Interviewer: The starting design is an 81-residue minibinder against a HicB-like antitoxin domain-containing protein from Pseudomonadota.

The target sequence is: MKYFYAVVHKDEDSAYGVHFPDLPGCFSAADDLEDVVPNAIEAMELWLEDQAEPAASSVTAIREQAAEDLAEGAFLIAVPRMTTSGKLTRVNLSLDMGTLAAIDTAARDRKLTRSAFLAEAARNEIQGRH

The starting binder is: PSLLERLLSEFEEKLEIKRRRGENPVLLFAQYASKLNKHAGQGRLDPDDVIDALEYMKRIAEDSPINRLFRWAIAEARAHQ

The two are predicted to dock like this:
Amino acid sequence: MKYFYAVVHKDEDSAYGVHFPDLPGCFSAADDLEDVVPNAIEAMELWLEDQAEPAASSVTAIREQAAEDLAEGAFLIAVPRMTTSGKLTRVNLSLDMGTLAAIDTAARDRKLTRSAFLAEAARNEIQGRH
Amino acid sequence: PSLLERLLSEFEEKLEIKRRRGENPVLLFAQYASKLNKHAGQGRLDPDDVIDALEYMKRIAEDSPINRLFRWAIAEARAHQ
């Protein structure tokens, strides 16, 4: 899984502010720490929507680029890049039949295939949206 | 209306809704700072106009605690000048 590092800061009386050194002009924010990563993922996806995806720098390179911010109390997070339009890969799963029936019912209610429902649910869990 | 005028009008409409509801608009500021900078990097907006818009948004956000986000956004827009 590919990650882009983001620089996060919060002064005592501010929200969290976020920017991505590898995605120039991509900004996010959050009132609470629990929302920092989900909001950053959404901002990154919107920024990349109509642009070529740049290479992700190493944490060492990002620390050098963000040295002033880090010296002022900022910190780094690793924000996952999840490809939603990549190549399909076949996987085999073993699930309890009752669980599978519940999955298929929920997928049908939302007019999704089983695979689309599972992918969306996993994405939501990875992003911390409950 | 120009692209810049449309973006600022959209921002102002959404900001008013947030304020009327007593909601914190911090994410809205970040989203529109990103939109402005993205368009400047793509050559769709003049970086000077984007800097002016970001300074305007920063002035409006004086009651908001996100001063550092605007410093980053303005610095990024200047890189496109």
């Amino acid at each position: 899984m590919k990650y882009f590092y983001a620089v996060v800061h919060k002064d005592e009386d501010s929200a969290y502010g976020v920017h991505f050194p590898d995605l120039p002009g991509c900004f996010s924010a959050a009132d609470d720490l629990e929302d920092v990563v989900p909001n950053a993922i959404e901002a990154m996806e919107l920024w990349l929507e109509d642009q070529a995806e740049p290479a992700a720098s190493s944490v060492t390179a990002i620390r050098e680029q963000a040295a002033e911010d880090l010296a002022e109390g900022a910190f780094l997070i690793a924000v996952p890049r999840m490809t939603t339009s990549g190549k399909l890969t076949r996987v085999n799963l073993s699930l309890d039949m009752g669980t599978l029936a519940a999955i298929d019912t929920a997928a049908r209610d939302r007019k999704l295939t089983r695979s689309a429902f599972l992918a969306e649910a996993a994405r939501n869990e990875i992003q911390g949206r409950h | 209306p120009s692209l810049l005028e449309r973006l600022l009008s959209e921002f102002e409409e959404k900001l008013e809704i947030k304020r009327r509801r007593g909601e914190n608009p911090v994410l809205l500021f970040a989203q529109y700072a990103s939109k402005l900078n993205k368009h400047a990097g793509q050559g769709r907006l003049d970086p000077d106009d984007v800097i002016d818009a970001l300074e305007y948004m920063k002035r409006i956000a004086e009651d908001s605690p996100i001063n550092r986000l605007f410093r980053w956004a303005i610095a990024e827009a200047r890189a496109h000048q």

How does it sit?

Designer: It binds in the model mainly through helices 2 and 4. On helix 2, Ser34 hydrogen-bonds to the backbone of target Phe27, and Lys38 forms a salt bridge with target Asp50. On helix 4, Trp72 lies across the target's strands. All structures and binding effects here are computed estimates, with no experimental test behind them.

Interviewer: Each variant is compared with the baseline, the best design so far. What does Ser64→Pro do in binder helix 4?

Designer: Ser64 has no stable contact with the target. The change is predicted to improve binding and joins the baseline. Proline makes no lasting contact either, so any benefit may come from its ring stiffening the binder's backbone.

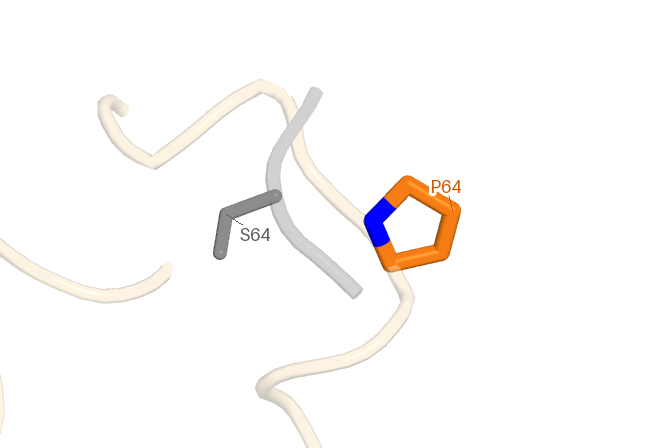
Ser64→Pro is overlaid on the new pose, with the old side chain gray and the new orange; target residues, blue in close-ups, are too distant to appear. Dashes in these pictures mark polar contacts in a single prediction; the description keeps to bonds found in a majority of the models.

Interviewer: And Ser34→Asp, in helix 2?

Designer: Serine bonds to the backbone of target Phe27. With aspartate, predicted affinity is far lower, and no reliable bound arrangement emerges. A larger, charged group probably fits poorly so near the target's backbone.

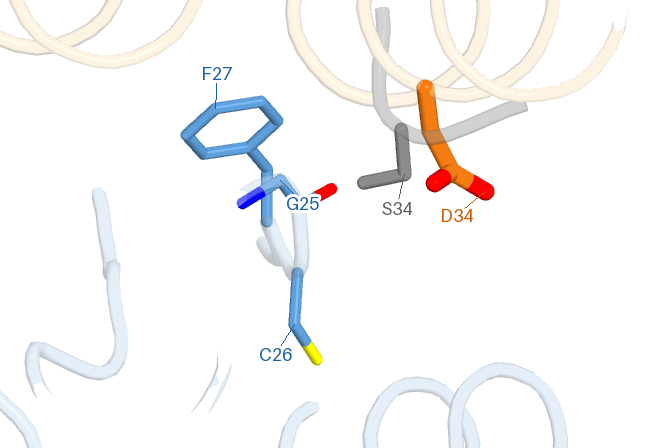
Ser34→Asp is shown with target Gly25, Cys26 and Phe27.

Interviewer: What about Leu69→Arg, in helix 4?

Designer: Leucine rests against target Phe27. This variant ranks far worse. Arginine pairs with target Asp11 and bonds to the backbone of target Ala15, but these polar links apparently cannot replace hydrophobic packing on the ring.

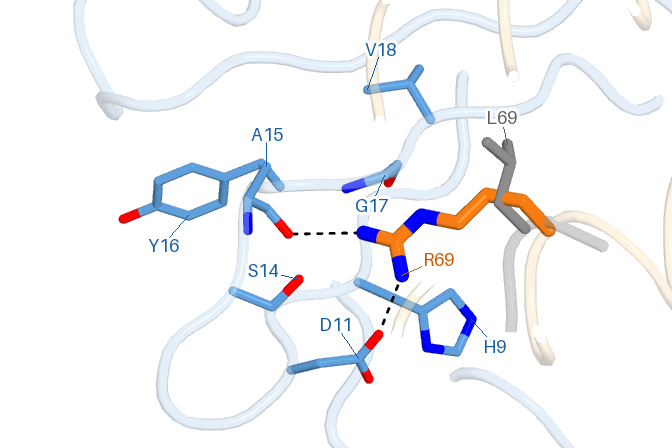
Leu69→Arg appears with target His9, Asp11 and Ser14 through Val18.

Interviewer: How do Gln42→His and Arg68→Gln fare together?

Designer: Gln42, in helix 2, hydrogen-bonds to target Asp50; Arg68, in helix 4, touches target His9 and forms salt bridges with Asp11 and Glu72. The ranking barely moves. His42 has no steady partner, and Gln68 keeps only packing on target His9. A new bridge from binder Arg71 to target Asp11 may compensate.

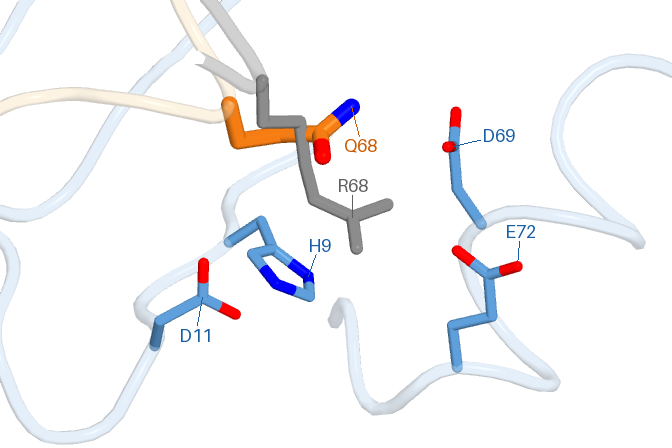
Arg68→Gln is drawn with target His9, Asp11, Asp69 and Glu72.

Interviewer: And Arg68→Asn with Arg71→His?

Designer: Arg68 has those same partners, while nearby Arg71 pairs with target Asp69 and Glu72. Predicted affinity is about the same. Asn68 still bonds to target His9, but both positions lose their salt bridges, which suggests those add little net strength.

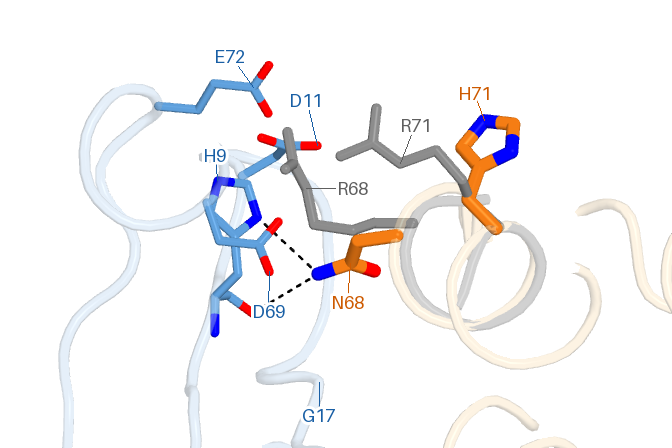
Arg68→Asn and Arg71→His appear with target His9, Asp11, Gly17, Asp69 and Glu72.

Interviewer: What happens with Ser34→Tyr and Lys38→Leu?

Designer: Ser34 bonds to target Phe27. Lys38 pairs with target Asp50, lies against Trp47 and Gln51, and bonds to the backbone of Leu46 and Trp47. The combination is predicted to impair binding severely, leaving no convincing pose. Tyrosine may be too bulky, and leucine cannot make lysine's polar links, but their effects cannot be separated.

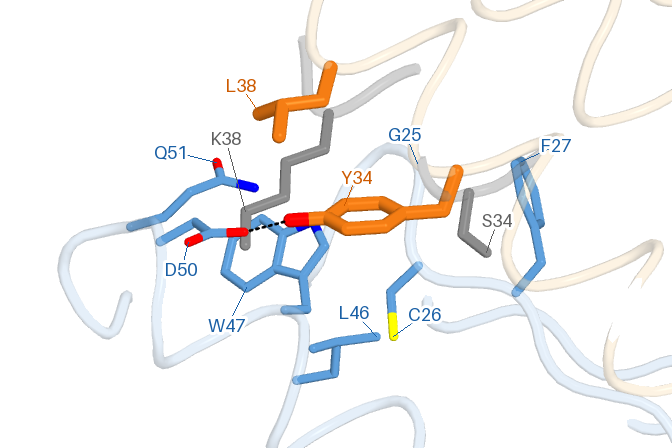
Ser34→Tyr and Lys38→Leu are shown with target residues including Phe27, Trp47 and Asp50.

Interviewer: What about Ile74→Met, in helix 4?

Designer: Ile74 has no persistent target contact. The variant ranks higher, so methionine is carried forward. It also stays off the target, though binder Trp72 now reaches target Val7 as other contacts come and go. A subtle repacking is possible, but the contacts give no clear explanation.

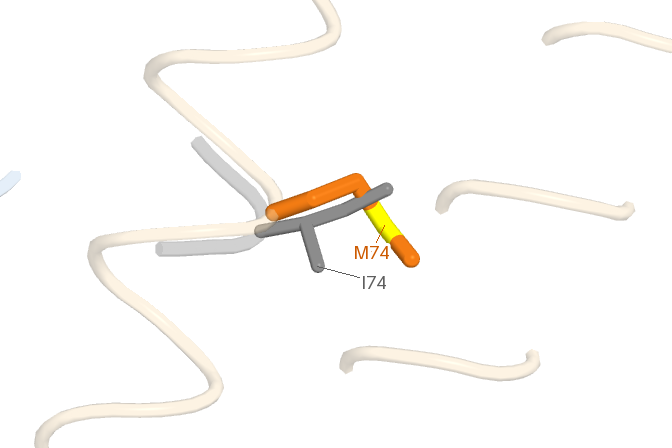
Ile74→Met is shown with no target residue near enough to draw.

Interviewer: And Val26→Phe, in helix 2?

Designer: Valine sits against target Ala15. Predicted affinity is lower with phenylalanine, even though it touches both Ser14 and Ala15 on the target. The ring may be too large to sit comfortably there.

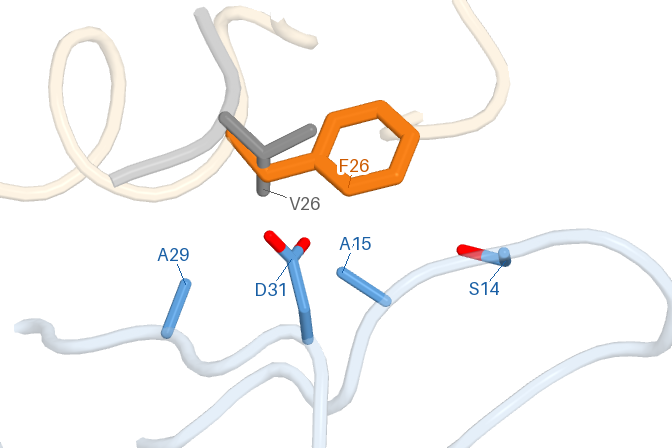
Val26→Phe appears with target Ser14, Ala15, Ala29 and Asp31.

Interviewer: How does Ala30→Leu with Lys38→Ile compare?

Designer: Ala30, in helix 2, nestles against target Phe27 and Ser28, while Lys38 holds the region around target Asp50. The pair ranks far lower and has no dependable pose. Crowding at position 30, lost polar links at 38, or both could be responsible.

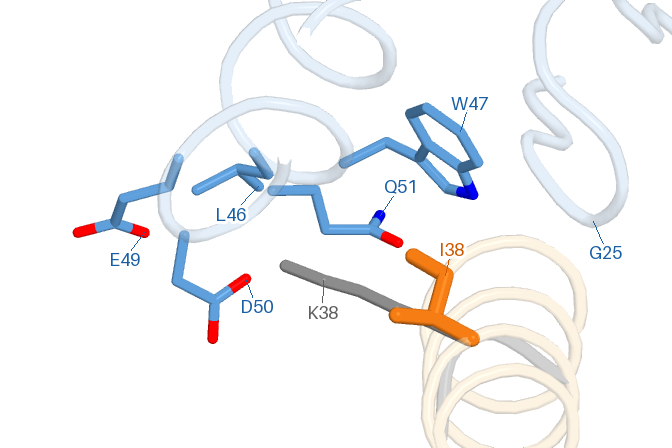
Lys38→Ile is overlaid on the earlier pose near target Leu46, Trp47 and Asp50.

Interviewer: And Val26→Leu with Lys38→Met?

Designer: Val26 touches target Ala15, and Lys38 has its salt bridge and backbone bonds. These changes are predicted to impair binding. Leu26 adds contact with target Ala29, while Met38 retains only packing on target Trp47. Losing lysine's charged tip is a plausible cause, though leucine may contribute.

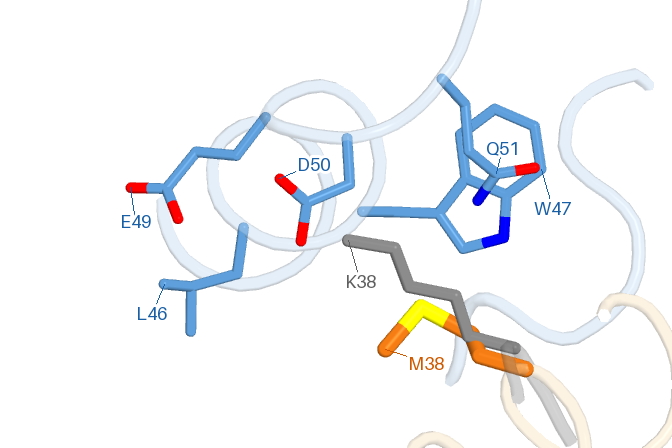
Lys38→Met is drawn with target Leu46, Trp47, Glu49, Asp50 and Gln51.

Interviewer: What does Ala33→Arg do in helix 2?

Designer: Alanine only grazes target Phe27. Predicted affinity is much lower with arginine, and the binder's placement becomes uncertain. A lightly touching residue can still occupy a tight space, and this one probably has no room for a long, charged chain.

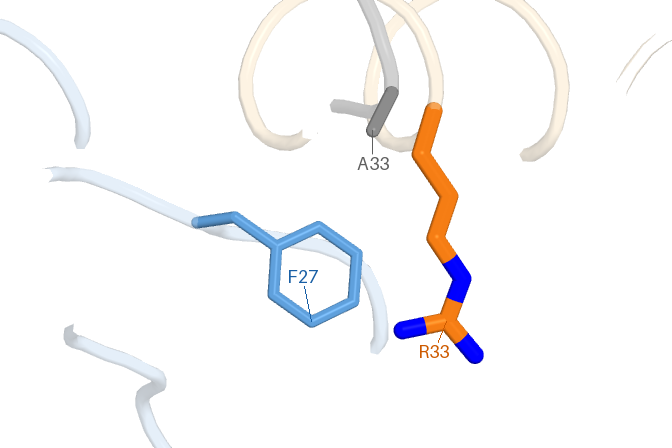
Ala33→Arg is overlaid on the earlier pose beside target Phe27.

Interviewer: And Ala30→Glu?

Designer: Ala30's methyl group meets target Phe27 and Ser28. Glutamate ranks far worse, with no trustworthy pose. It likely forces bulk and charge into a snug site, and a size limit would also fit the variant containing Leu30.

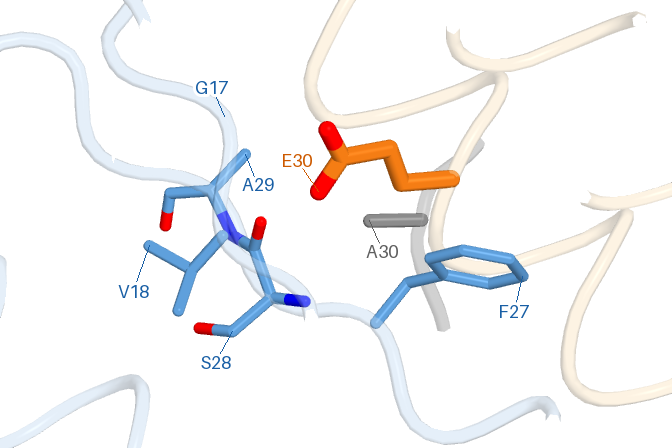
Ala30→Glu appears with target Gly17, Val18, Phe27, Ser28 and Ala29.

Interviewer: What about Arg68→Lys?

Designer: In this baseline, arginine leans on target His9 and pairs with Asp69 and Glu72. Lysine leaves predicted affinity essentially unchanged. It keeps those contacts, as expected of another long, positive side chain.

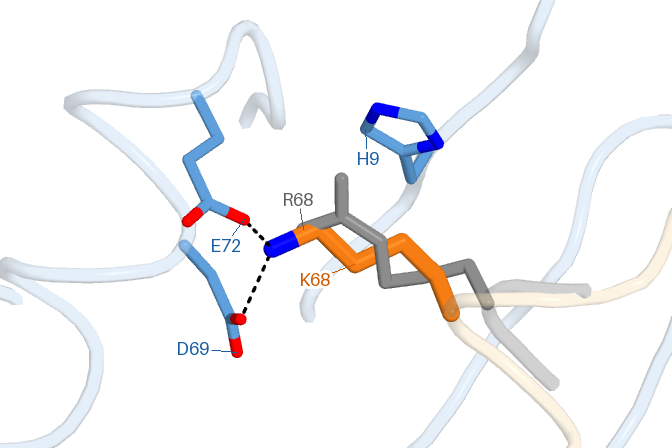
Arg68→Lys is shown with target His9, Asp69 and Glu72.

Interviewer: How does Pro65→Asn fare in helix 4?

Designer: Proline rests on target Ser14. The variant ranks about level with the baseline. Asparagine keeps that contact and adds a hydrogen bond, perhaps worth little because it replaces bonds to water.

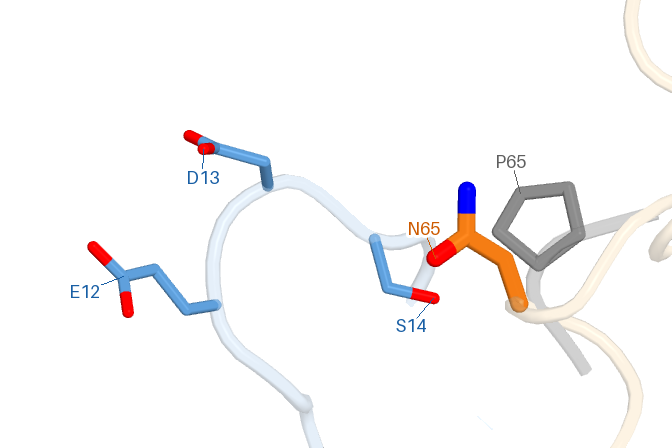
Pro65→Asn is drawn with target Glu12, Asp13 and Ser14.

Interviewer: And Ser34→Lys with Glu76→Gln?

Designer: Ser34 here bonds to the backbone of target Gly25 and Phe27; Glu76, in helix 4, lies against target Pro24 and Gly25. Predicted affinity is far lower, and no pose is well supported. Lysine's bulk is the likelier cause, given the other position 34 variants, but neither change is isolated.

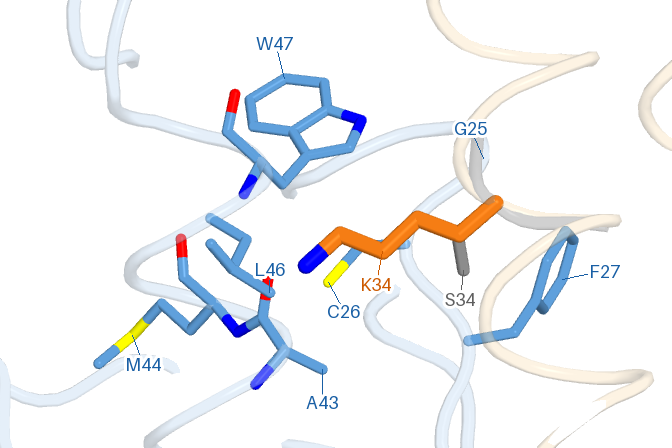
Ser34→Lys is overlaid on the earlier pose near target Gly25, Cys26, Phe27 and Trp47.

Interviewer: What about Pro65→Gly with Glu76→Ala?

Designer: Pro65 touches target Ser14, and Glu76 meets target Pro24 and Gly25. This pair ranks better and becomes the baseline. The Gly65 backbone hydrogen-bonds to target Ser14, while Ala76 just brushes target Gly25 and Phe27. Smaller residues may let the helix settle more comfortably, though neither can be credited alone.

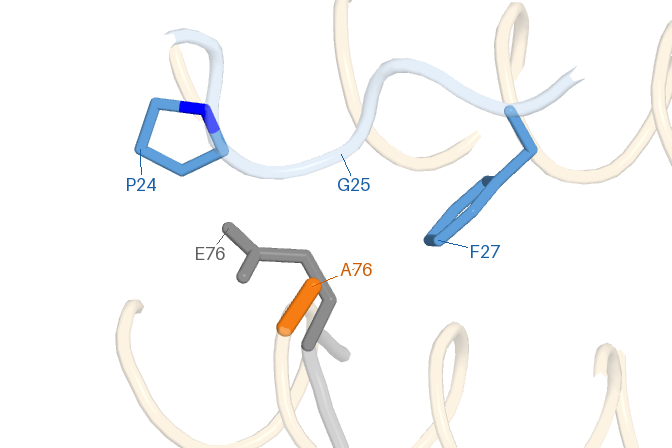
Glu76→Ala appears with target Pro24, Gly25 and Phe27.

Interviewer: What happens with Trp72→Arg?

Designer: Tryptophan covers target His9, Gly17, Val18, His19 and Phe27, and hydrogen-bonds to Asp69. The ranking is about the same. Arginine still lies on target His19 and Phe27, and its salt bridge with target Asp69 may offset the lost packing.

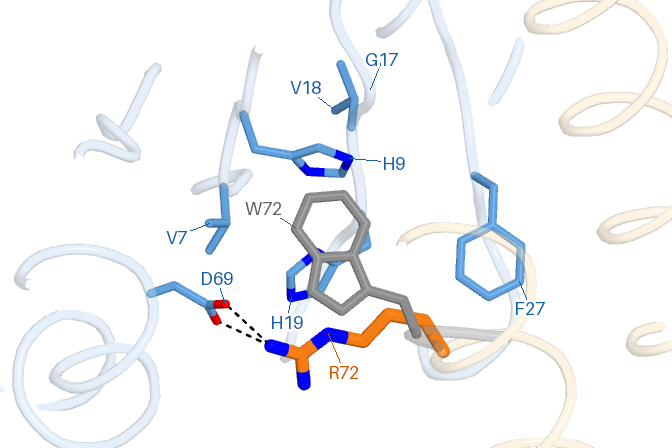
Trp72→Arg is shown with target residues including His9, His19, Phe27 and Asp69.

Interviewer: And Ile66→Val, in helix 4?

Designer: Ile66 has no consistent target partner. Predicted affinity hardly changes. Valine has none either, so trimming a carbon here probably matters little to the interface.

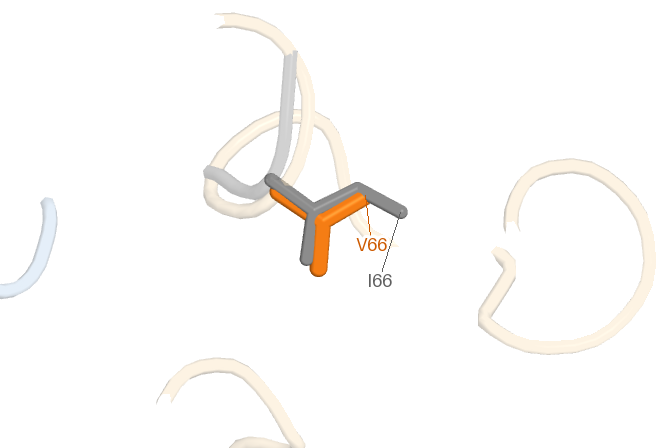
Ile66→Val is shown with no target residue within drawing range.

Interviewer: How about Ser34→Asn?

Designer: Serine has its bond to the backbone of target Phe27. Asparagine is predicted to impair binding greatly, although it keeps that bond and packs against target Cys26 and Phe27. Binder Lys38 loses a backbone bond to target Glu49, but the contacts hardly explain so large a drop. As with the other replacements here, size is the likely problem.

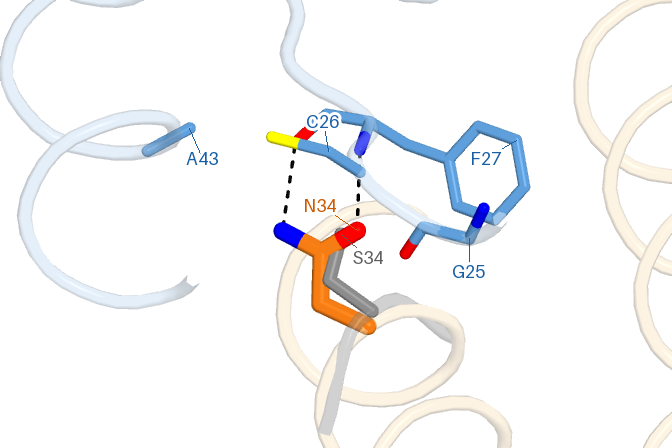
Ser34→Asn is drawn with target Gly25, Cys26, Phe27 and Ala43.

Interviewer: Which design ranks highest overall?

Designer: The one carrying Ser64→Pro, Pro65→Gly, Ile74→Met and Glu76→Ala. It ranks far better than the start, and its interface is confidently predicted.

Its sequence is: PSLLERLLSEFEEKLEIKRRRGENPVLLFAQYASKLNKHAGQGRLDPDDVIDALEYMKRIAEDPGINRLFRWAMAAARAHQ

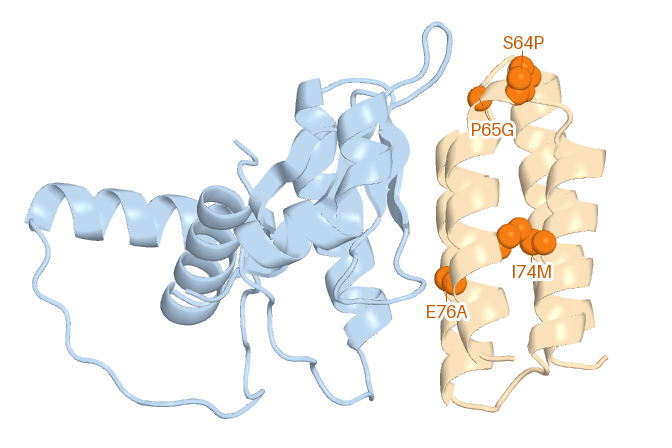
The final complex shows the target in pale blue, the binder in pale orange and the changed side chains as orange spheres.

Interviewer: What does this target want from a binder?

Designer: The predictions favor a close fit around target Phe27: small alanines at binder positions 30 and 33, serine at 34 for the backbone hydrogen bond, and hydrophobic leucine at 69. Valine is preferred over phenylalanine at 26. Lysine at 38 appears to suit target Asp50 and the neighboring backbone, although that evidence comes only from paired changes.

Binder position 72 accepts tryptophan or arginine, both able to lie on target His19 and Phe27 while engaging Asp69, and position 68 tolerates several polar side chains. The predicted gains lie around this center: proline at 64, methionine at 74, and glycine at 65 together with alanine at 76. Above all, the predictions favor avoiding bulk or charge at 30, 33 and 34, and keeping the packing at 69 even when a salt bridge is on offer.